The target is a fumarylacetoacetate hydrolase family protein from Priestia megaterium.

Target sequence: MLYQLGTATIEGKEKVILYFKEEYIDLERLLARVKPSLKVNSLLEMTKEWTYWTDEITTILKSTSTFVSEELLAQSEINWEAPILYPNKLICIGANYTDHIEEMGKERVIVTPYSFLKPASTTLRGHRKEVALPKTSNMIDWEAELAVVIGKYGKDIKKEDALTYVAGYTLLNDLSDREAVVNSDGLGIDWVVHKAHDGFAPMGPLVTPAQFIPDPQDLKIKLEVNNEIKQDSHTSKMIFTVAEIIEHLSSIMTLEPGDVIATGTPAGAGFGRNEFLKSGDTVIVEIEKLGTLITHIQ

Starting binder: RRRLVKAVRIDTRPREDGKLDIEAEIEVNTDSEEAALQHALLRLSPLFDFPFEEDDFDVELERRGGDTIVRLKLKN

In silico complex, binder last:
């Protein structure tokens, strides 16, 4: 009974989209027919009561054999948003794939993962949206990442319990300005200039509930630019697992429902290939069981 | 205003075996060759997500006025 959840703007209103058996469903309209006492507000709000919502949706889908035309959405009418509007924290992990490290041809033990933030409200973009290249840089590249959506408050989470705090998984492209890193003038890396241009976190379109992804370390991950494969890897190559990342981050700060963690990127980022995005490029991220995320470079 | 790193040129090429050829030229505003090399390594490491050390590269150093040009070629 696999389903996925996303967010769209339809006729000027934010809507939760249910994807089930290849149909896109307006969840609010479905609930108005089959369980009118249950109100849906946003996918962000659902993450605050995630088990309740996943139980209710499962029950409804077991007893619902058909959807009426008013509940169904054509793919062409869906104006995708990032699935969470907005996480309080959009946390990104660097240097977390063995194949990425192996590109250097050196046999060294990998260090502790490092982390940085992207500002959620200005970097997030939905599926099929355009992202403008900043005029200040010719070195913008891509980073396909498995993204984790938190569904439960937690601090000092043990890794053995960590996956119980996950609402679900989605796709993210951690777009990066390498010229800003190359040309920095000061005391190290200016992470805002590097990572936080408007639109530099395409995400979605759909969150896959964690119950349908029993092993987040067993997923193929791929990225193409203009139908040419640039990244082609597997989440089993993560140096620090999803559970270990959650343990680490929650030892520093409280994780909140709706927080998003981008878990690192594999080999094949553009900087390592001396390749950068140009106006007119199309970037496609694909993660096994999660779907595809498309970004158009303006 | 004075910039510590004045210019960076990095050329990377994927090899058929999946490894990278990396060549870099970094102009650092110092006449200390040791300091210039350390600054160059510090710039490259975050760009490639790899804690590079001096022995990873064939190194060439050239003084140019008050600056040092660091040329690095990854050994692999």
């Amino acid at each position: 009974m696999l389903y996925q959840l996303g967010t769209a703007t339809i006729e000027g209103k934010e809507k939760v989209i249910l994807y089930f058996k290849e149909e896109y469903i307006d969840l609010e309209r479905l609930l108005a027919r089959v369980k009118p006492s249950l109100k849906v507000n946003s996918l962000l709000e659902m993450t605050k009561e995630w088990t309740y919502w996943t139980d209710e949706i499962t029950t409804i889908l077991k007893s619902t054999s058909t959807f009426v035309s008013e509940e169904l959405l054509a793919q062409s009418e869906i104006n995708w948003e990032a699935p969470i509007l907005y996480p309080n924290k959009l946390i990104c992990i660097g240097a977390n794939y063995t194949d990425h490290i192996e590109e250097m041809g050196k046999e060294r033990v990998i260090v502790t993962p490092y982390s940085f933030l992207k500002p959620a409200s200005t970097t997030l973009r939905g599926h099929r949206k355009e992202v403008a290249l900043p005029k200040t840089s010719n070195m913008i590249d891509w980073e396909a990442e498995l993204a984790v959506v938190i569904g439960k408050y937690g601090k000092d989470i043990k890794k053995e319990d960590a996956l119980t705090y996950v609402a679900g998984y989605t796709l993210l492209n951690d777009l990066s300005d390498r010229e800003a890193v190359v040309n920095s003038d000061g005391l190290g890396i200016d992470w805002v200039v590097h990572k936080a241009h408007d639109g530099f976190a395409p995400m979605g379109p759909l969150v896959t509930p964690a119950q349908f992804i029993p092993d987040p370390q067993d997923l193929k991950i791929k990225l193409e630019v203009n139908n040419e494969i640039k990244q082609d890897s597997h989440t089993s190559k993560m140096i620090f697992t999803v559970a270990e990342i959650i343990e680490h981050l929650s030892s520093i700060m409280t994780l909140e429902p709706g927080d998003v963690i981008a878990t690192g990127t594999p080999a094949g980022a553009g900087f390592g290939r001396n390749e950068f995005l140009k106006s007119g490029d199309t970037v496609i991220v694909e993660i096994e069981k999660l779907g595809t995320l498309i970004t158009h470079i303006q | 205003r004075r910039r510590l790193v004045k210019a960076v040129r990095i050329d990377t090429r994927p090899r058929e075996d999946g490894k990278l050829d990396i060549e870099a030229e970094i102009e650092v505003n110092t006449d200390s060759e040791e300091a210039a090399l350390q600054h160059a390594l510090l710039r490259l490491s975050p760009l490639f997500d790899f804690p590079f050390e001096e022995d990873d590269f064939d190194v060439e150093l050239e003084r140019r006025g008050g600056d040092t040009i660091v040329r690095l070629k990854l050994k692999n």

All structures and binding effects described here are computed predictions, not laboratory measurements.

Problem: Binder Leu20 contacts target Glu103, Met104 and Gly272; Leu47 meets target Val181, Val182 and Phe271; and Phe50 lies against target Ile101, Met104, Lys106 and Arg108. Does Leu20→Val/Leu47→Tyr/Phe50→Leu improve binding, or is it a liability?

Solution: It is a predicted liability, so the starting design remains the current lead. The variant cannot be placed reliably on the target. Reshaping three hydrophobic side chains together may spoil the fit, but none can be singled out.

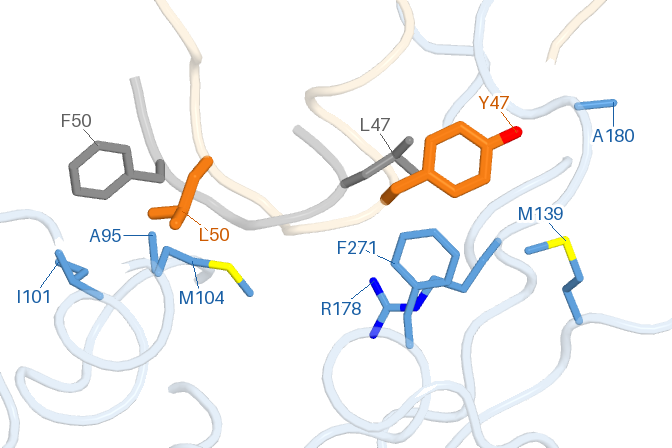
Leu47→Tyr/Phe50→Leu near target Ile101, Met104, Arg178 and Phe271, with old side chains gray, new ones orange and target residues blue. In every panel, a dashed line is a polar contact in that particular model; only those that persist from model to model count as bonds in the text.

Problem: Binder Pro46, in the first helix, touches target Ile189, while loop residue Glu53 grazes target Arg108. Does Pro46→Val/Glu53→Asp reduce affinity?

Solution: No, predicted affinity increases, and both substitutions carry forward. Val46 reaches target Val181 and Trp191 as well as Ile189, whereas Asp53 stays marginal. Better coverage of this hydrophobic patch is a plausible reason.

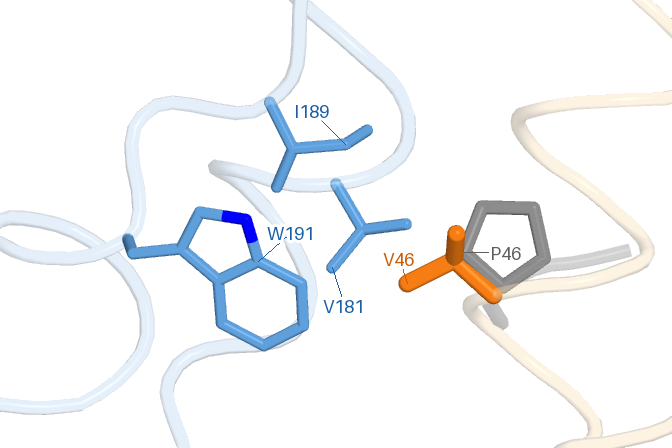
Pro46→Val with target Val181, Ile189 and Trp191.

Problem: Binder strand residue Leu20 hydrogen-bonds backbone to backbone with target Glu103 and contacts Met104 and Gly272. Binder Ile22 and Asn76 only brush target Met104 and Lys106, respectively. Does Leu20→Tyr/Ile22→Trp/Asn76→Met make the binder stick better?

Solution: No, modelled binding is worse, and the current lead stands. Tyr20 adds a hydrogen bond to target Gly272, but Trp22 finds no lasting partner, Met76 remains peripheral, and binder Phe48 loses its backbone bond to target His100. The larger rings may crowd the neighboring structure.

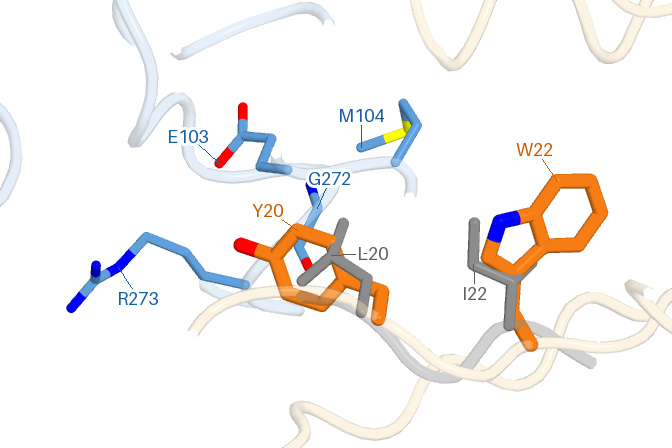
Leu20→Tyr/Ile22→Trp with target Glu103, Met104, Gly272 and Arg273.

Problem: Binder Thr12 touches target Gly272, and Leu42 has no regular partner. Binder Arg43, in the helix, hydrogen-bonds to target Ser184 and the backbone of Val181 and Gly188. Does Thr12→Ser/Leu42→Arg/Arg43→Lys strengthen binding?

Solution: Yes, computed binding strengthens, giving a new current lead. Ser12 hydrogen-bonds to the target's Gly272 backbone, and Lys43 to its Val181, Val182 and Ser184 backbone, while Arg42 remains unengaged. Lysine's compact charged tip may suit this cluster of carbonyls, though the credit cannot be divided.

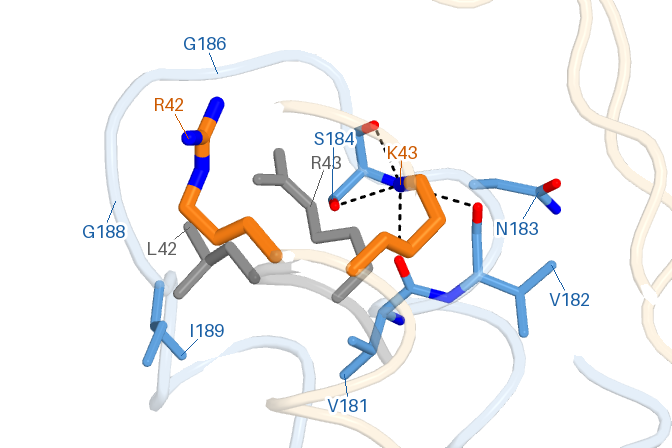
Arg43→Lys/Leu42→Arg beside the target segment from Val181 to Ile189.

Problem: Binder Arg2 has no regular partner, Arg3 contacts target Asn183 and Asp185, and Phe50 rests against target Ile101, Met104, Lys106 and Val109. Would Arg2→Lys/Arg3→Glu/Phe50→Gln hurt the binder's grip?

Solution: Yes, predicted binding weakens greatly, and the variant is dropped. No dependable bound arrangement emerges. Glu3 could repel target Asp185, and polar Gln50 probably suits its largely hydrophobic surroundings poorly.

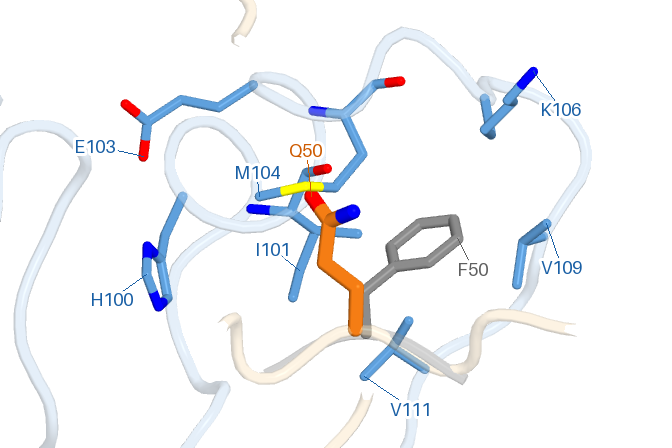
Phe50→Gln, overlaid on the earlier design's pose, near target Ile101, Met104, Lys106 and Val109.

Problem: Binder Arg3 hydrogen-bonds to the backbone of target Asn183, Arg13 skims target Gly272, and helical Leu47 nestles among target Arg178, Val181, Val182 and Phe271. Is Arg3→Asn/Arg13→Thr/Leu47→Asn an improvement or a liability?

Solution: It is a large predicted liability, so the current lead stays. Asn3 loses the hydrogen bond, Thr13 makes no lasting contact, and Asn47 no longer reaches either target valine. A polar amide is probably a poor replacement for leucine here, although the loss at position 3 may also matter.

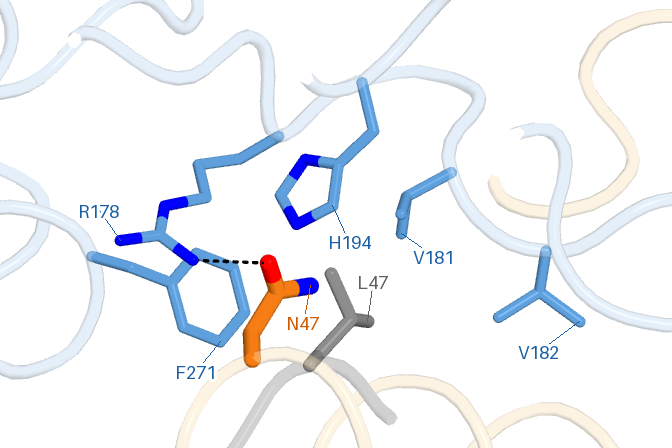
Leu47→Asn with target Arg178, Val181, Val182 and Phe271.

Problem: Binder His39, in the helix, just reaches target Ser184, and loop residue Phe50 contacts target Ile101, Met104, Lys106 and Val109. Does His39→Ile/Phe50→Leu lower affinity?

Solution: No, computed affinity rises, and both substitutions are kept. Ile39 meets target Leu187, as do binder Leu4 and Arg42, while Leu50 settles against target His100, Ile101 and Met104. Covering Leu187 may explain the gain. Leu50 also appeared in the first trial, so its presence alone does not decide the outcome.

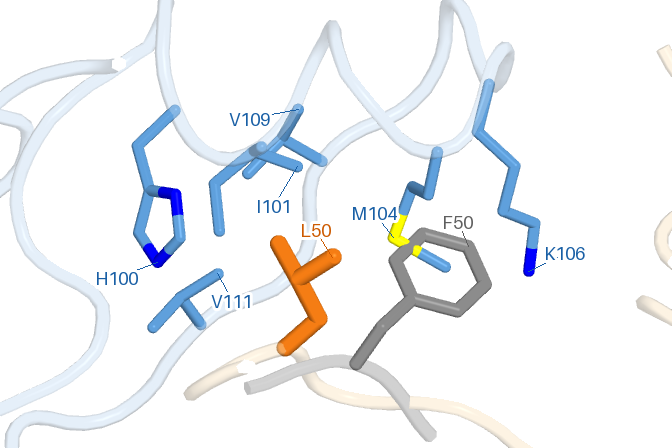
Phe50→Leu with target His100, Ile101, Met104 and Val109.

Problem: Binder Leu20 contacts target Glu103 and Gly272. Binder Asp49, in the loop after the helix, hydrogen-bonds to target Ala95, His100 and Tyr114, though it sits near the like-charged Glu143. Does Leu20→Tyr/Asp49→Gly help the binder stick?

Solution: No, predicted binding is far worse, and neither substitution is kept. The bound position becomes uncertain. Tyr20 still allowed a modelled complex earlier, which casts suspicion on Gly49: it removes the hydrogen-bonding carboxylate and may loosen the loop.

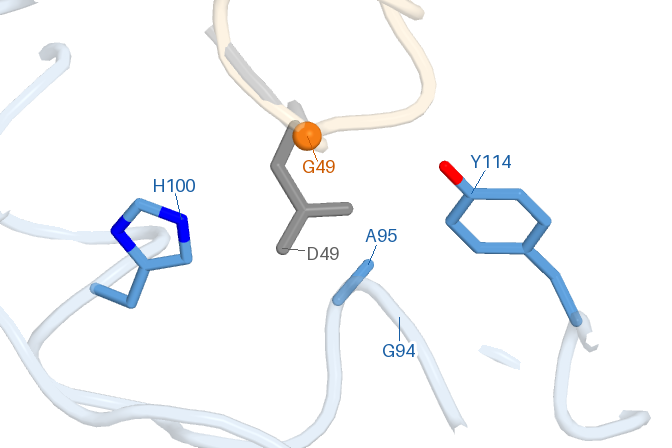
Asp49→Gly with target Gly94, Ala95, His100 and Tyr114.

Problem: Binder Arg1 forms a salt bridge with target Asp185, and Leu74, on the last strand, leans against target Met104. Does Arg1→Met/Leu74→Asp strengthen binding?

Solution: No, modelled binding gets much weaker, leaving the current lead in place. There is no trustworthy complex to inspect. Met1 cannot form the salt bridge, and Asp74 puts charge into a hydrophobic contact; either could be responsible.

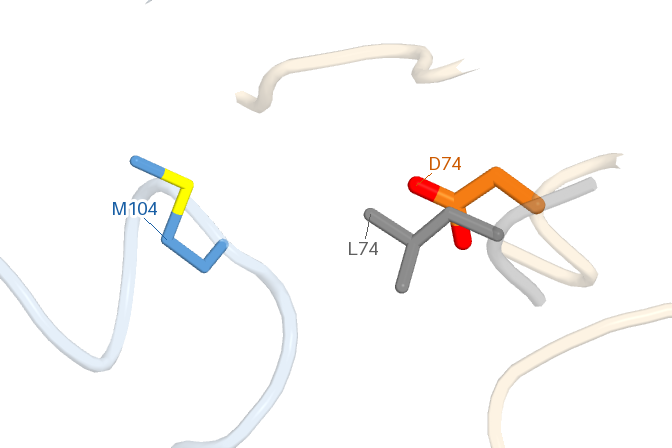
Leu74→Asp with target Met104.

Problem: Binder Arg1 and Asp56 form salt bridges with target Asp185 and Lys106, respectively, while Lys43 hydrogen-bonds to target Val181, Val182 and Ser184. Would Arg1→Asn/Lys43→Val/Asp56→Gln hurt the grip?

Solution: Yes, it is expected to weaken binding severely and is set aside. Both salt bridges vanish, Val43 has no stable partner, and binder residues 3 to 5 lose their hydrogen bonds to target Asn183 and Asp185. Removing these charges apparently loosens a wider polar network.

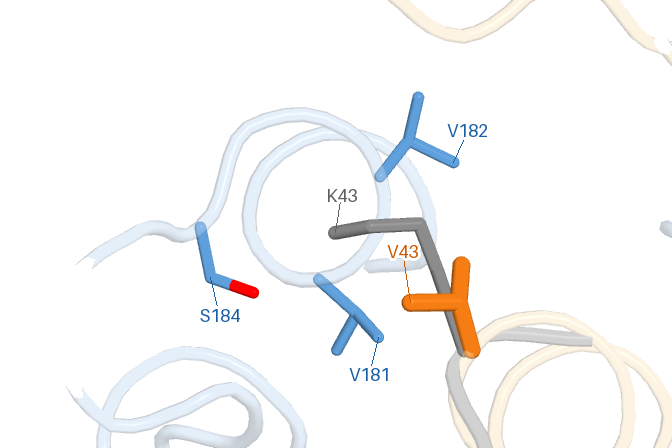
Lys43→Val with target Val181, Val182 and Ser184.

Problem: Binder Leu20 meets target Glu103 and Gly272, Arg42 hydrogen-bonds to the backbone of target Leu187, and Leu47 sits among target Arg178, Val181, Val182 and Phe271. Does Leu20→Arg/Arg42→Leu/Leu47→Asn improve binding, or is it a liability?

Solution: It is a major predicted liability, and the current lead holds. No convincing binding mode is found. Asn47 again accompanies a large loss, consistent with a hydrophobic requirement there, but the other substitutions could contribute.

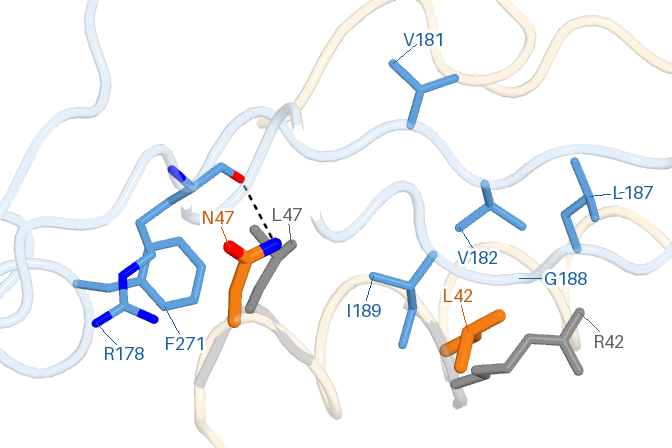
Leu47→Asn/Arg42→Leu near target Val181, Val182, Leu187, Ile189 and Phe271.

Problem: Binder Ala35, in the helix, makes no consistent contact with the target. Does Ala35→Phe reduce affinity?

Solution: No, predicted affinity increases, and Phe35 joins the current lead. Its ring reaches target Leu187, which binder Leu4 and Arg42 no longer lie against, and binder Val46 shifts toward target Trp191. This substitution alone produces the gain, probably by covering hydrophobic surface that alanine cannot reach.

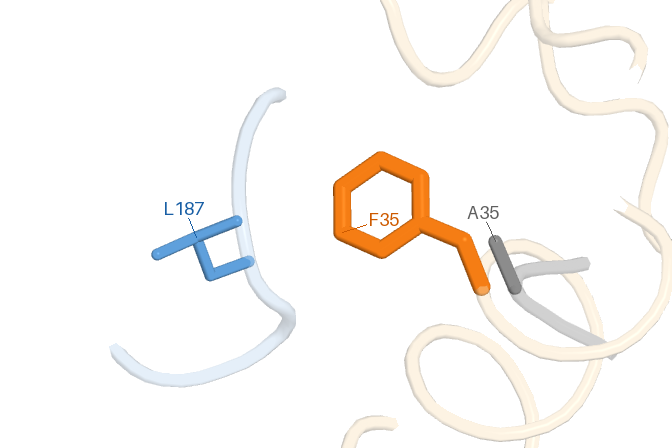
Ala35→Phe with target Leu187.

Problem: Binder Glu34 has no regular partner, and Asp53 only grazes target Lys106. Does Glu34→Arg/Asp53→Thr make the binder stick better?

Solution: No, computed binding stays roughly where it was, and the current lead is retained. Neither new residue engages the target consistently, suggesting that these peripheral positions tolerate changes in charge.

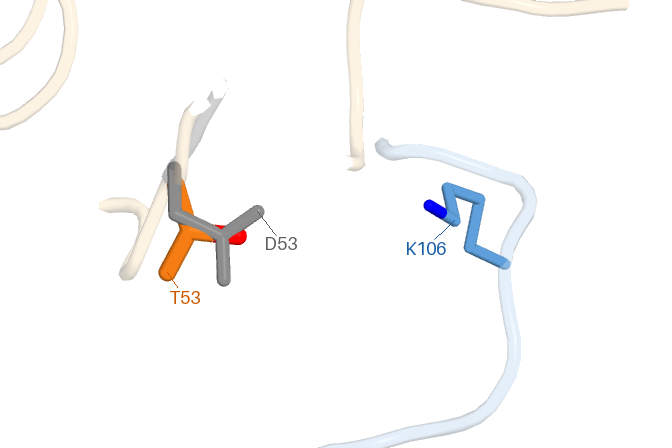
Asp53→Thr with target Lys106.

Problem: Binder Lys43 hydrogen-bonds to the backbone of target Val181, Val182 and Ser184. Does Lys43→Val on its own strengthen binding?

Solution: No, predicted binding gets far weaker, so lysine stays. Val43 touches target Ile189 but cannot replace those hydrogen bonds, and binder residues 3 to 5 again lose theirs. Since arginine also bonded here, a long, positively charged donor probably holds this target loop in position.

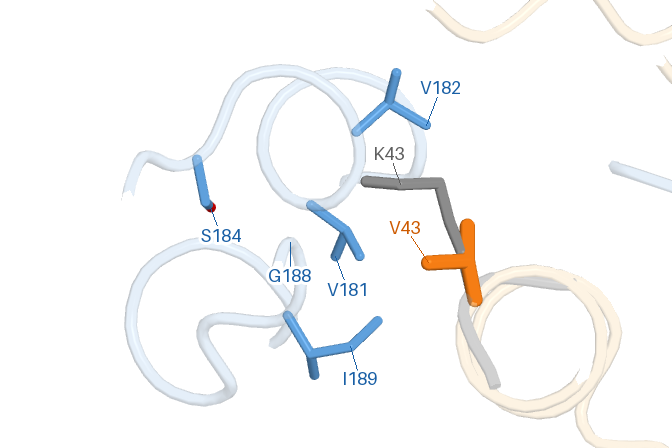
Lys43→Val with target Val181, Val182, Ser184 and Ile189.

Problem: Binder strand residue Val28 has no regular partner, and Lys75 brushes target Met104. Binder Phe48, ending the helix, contacts target Phe271 and Gly272 and bonds through its backbone to target His100. Would Val28→Leu/Phe48→Tyr/Lys75→Arg hurt the grip?

Solution: No, it is predicted to improve it, and all three carry forward. Tyr48 keeps the same partners, Leu28 stays unengaged, and Arg75 approaches the like-charged target Lys106. Binder Asp55 and Asn76 gain contacts with target Lys106 and Gly105, respectively, while Phe35 leaves target Leu187. These shifts do not clearly explain the gain.

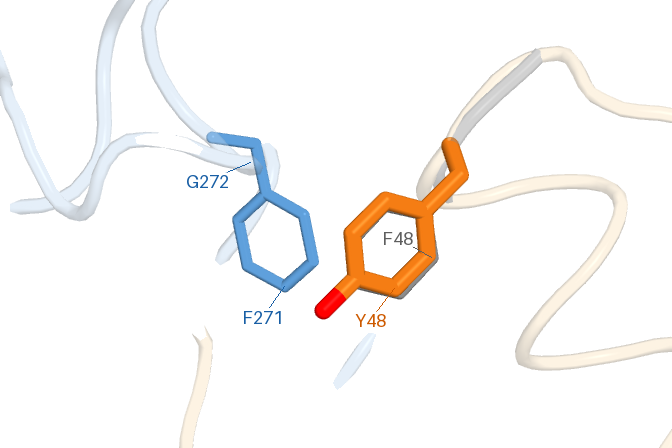
Phe48→Tyr with target Phe271 and Gly272.

That variant is the best overall, with a confidently modelled interface and far better predicted binding than the start: RRRLVKAVRIDSRPREDGKLDIEAEIELNTDSEEFALQIALRKLSVLYDLPFDEDDFDVELERRGGDTIVRLKLRN

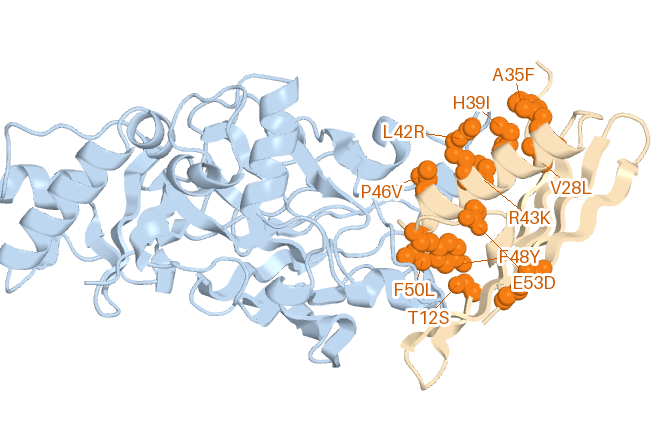
The final complex, with the target pale blue, the binder pale orange and side chains that differ from the start as orange spheres.

The predictions favor a binder helix that combines hydrophobic coverage with backbone recognition. Binder Ile39, Val46 and Leu47 cover target Leu187, Ile189, Trp191, Val181, Val182 and Phe271, with an aromatic residue at 48 also meeting Phe271. Phenylalanine is favored at 35, although its direct contact does not persist. The clearest requirement is a donor such as lysine at binder position 43, facing the target's Val181, Val182 and Ser184 carbonyls.

Beyond the helix, the predictions favor binder Asp49 bonding to target Ala95, His100 and Tyr114, hydrophobic residues at 50 and 74 against target Met104, and leucine at 20 beside target Glu103. A basic binder N-terminus suits target Asp185, while binder Asp56 complements target Lys106 and Arg108. They argue most directly against valine at 43. Polar replacements at 47, 50 or 74, glycine at 49 and larger residues at 20 also look best avoided, though these appeared only alongside other substitutions.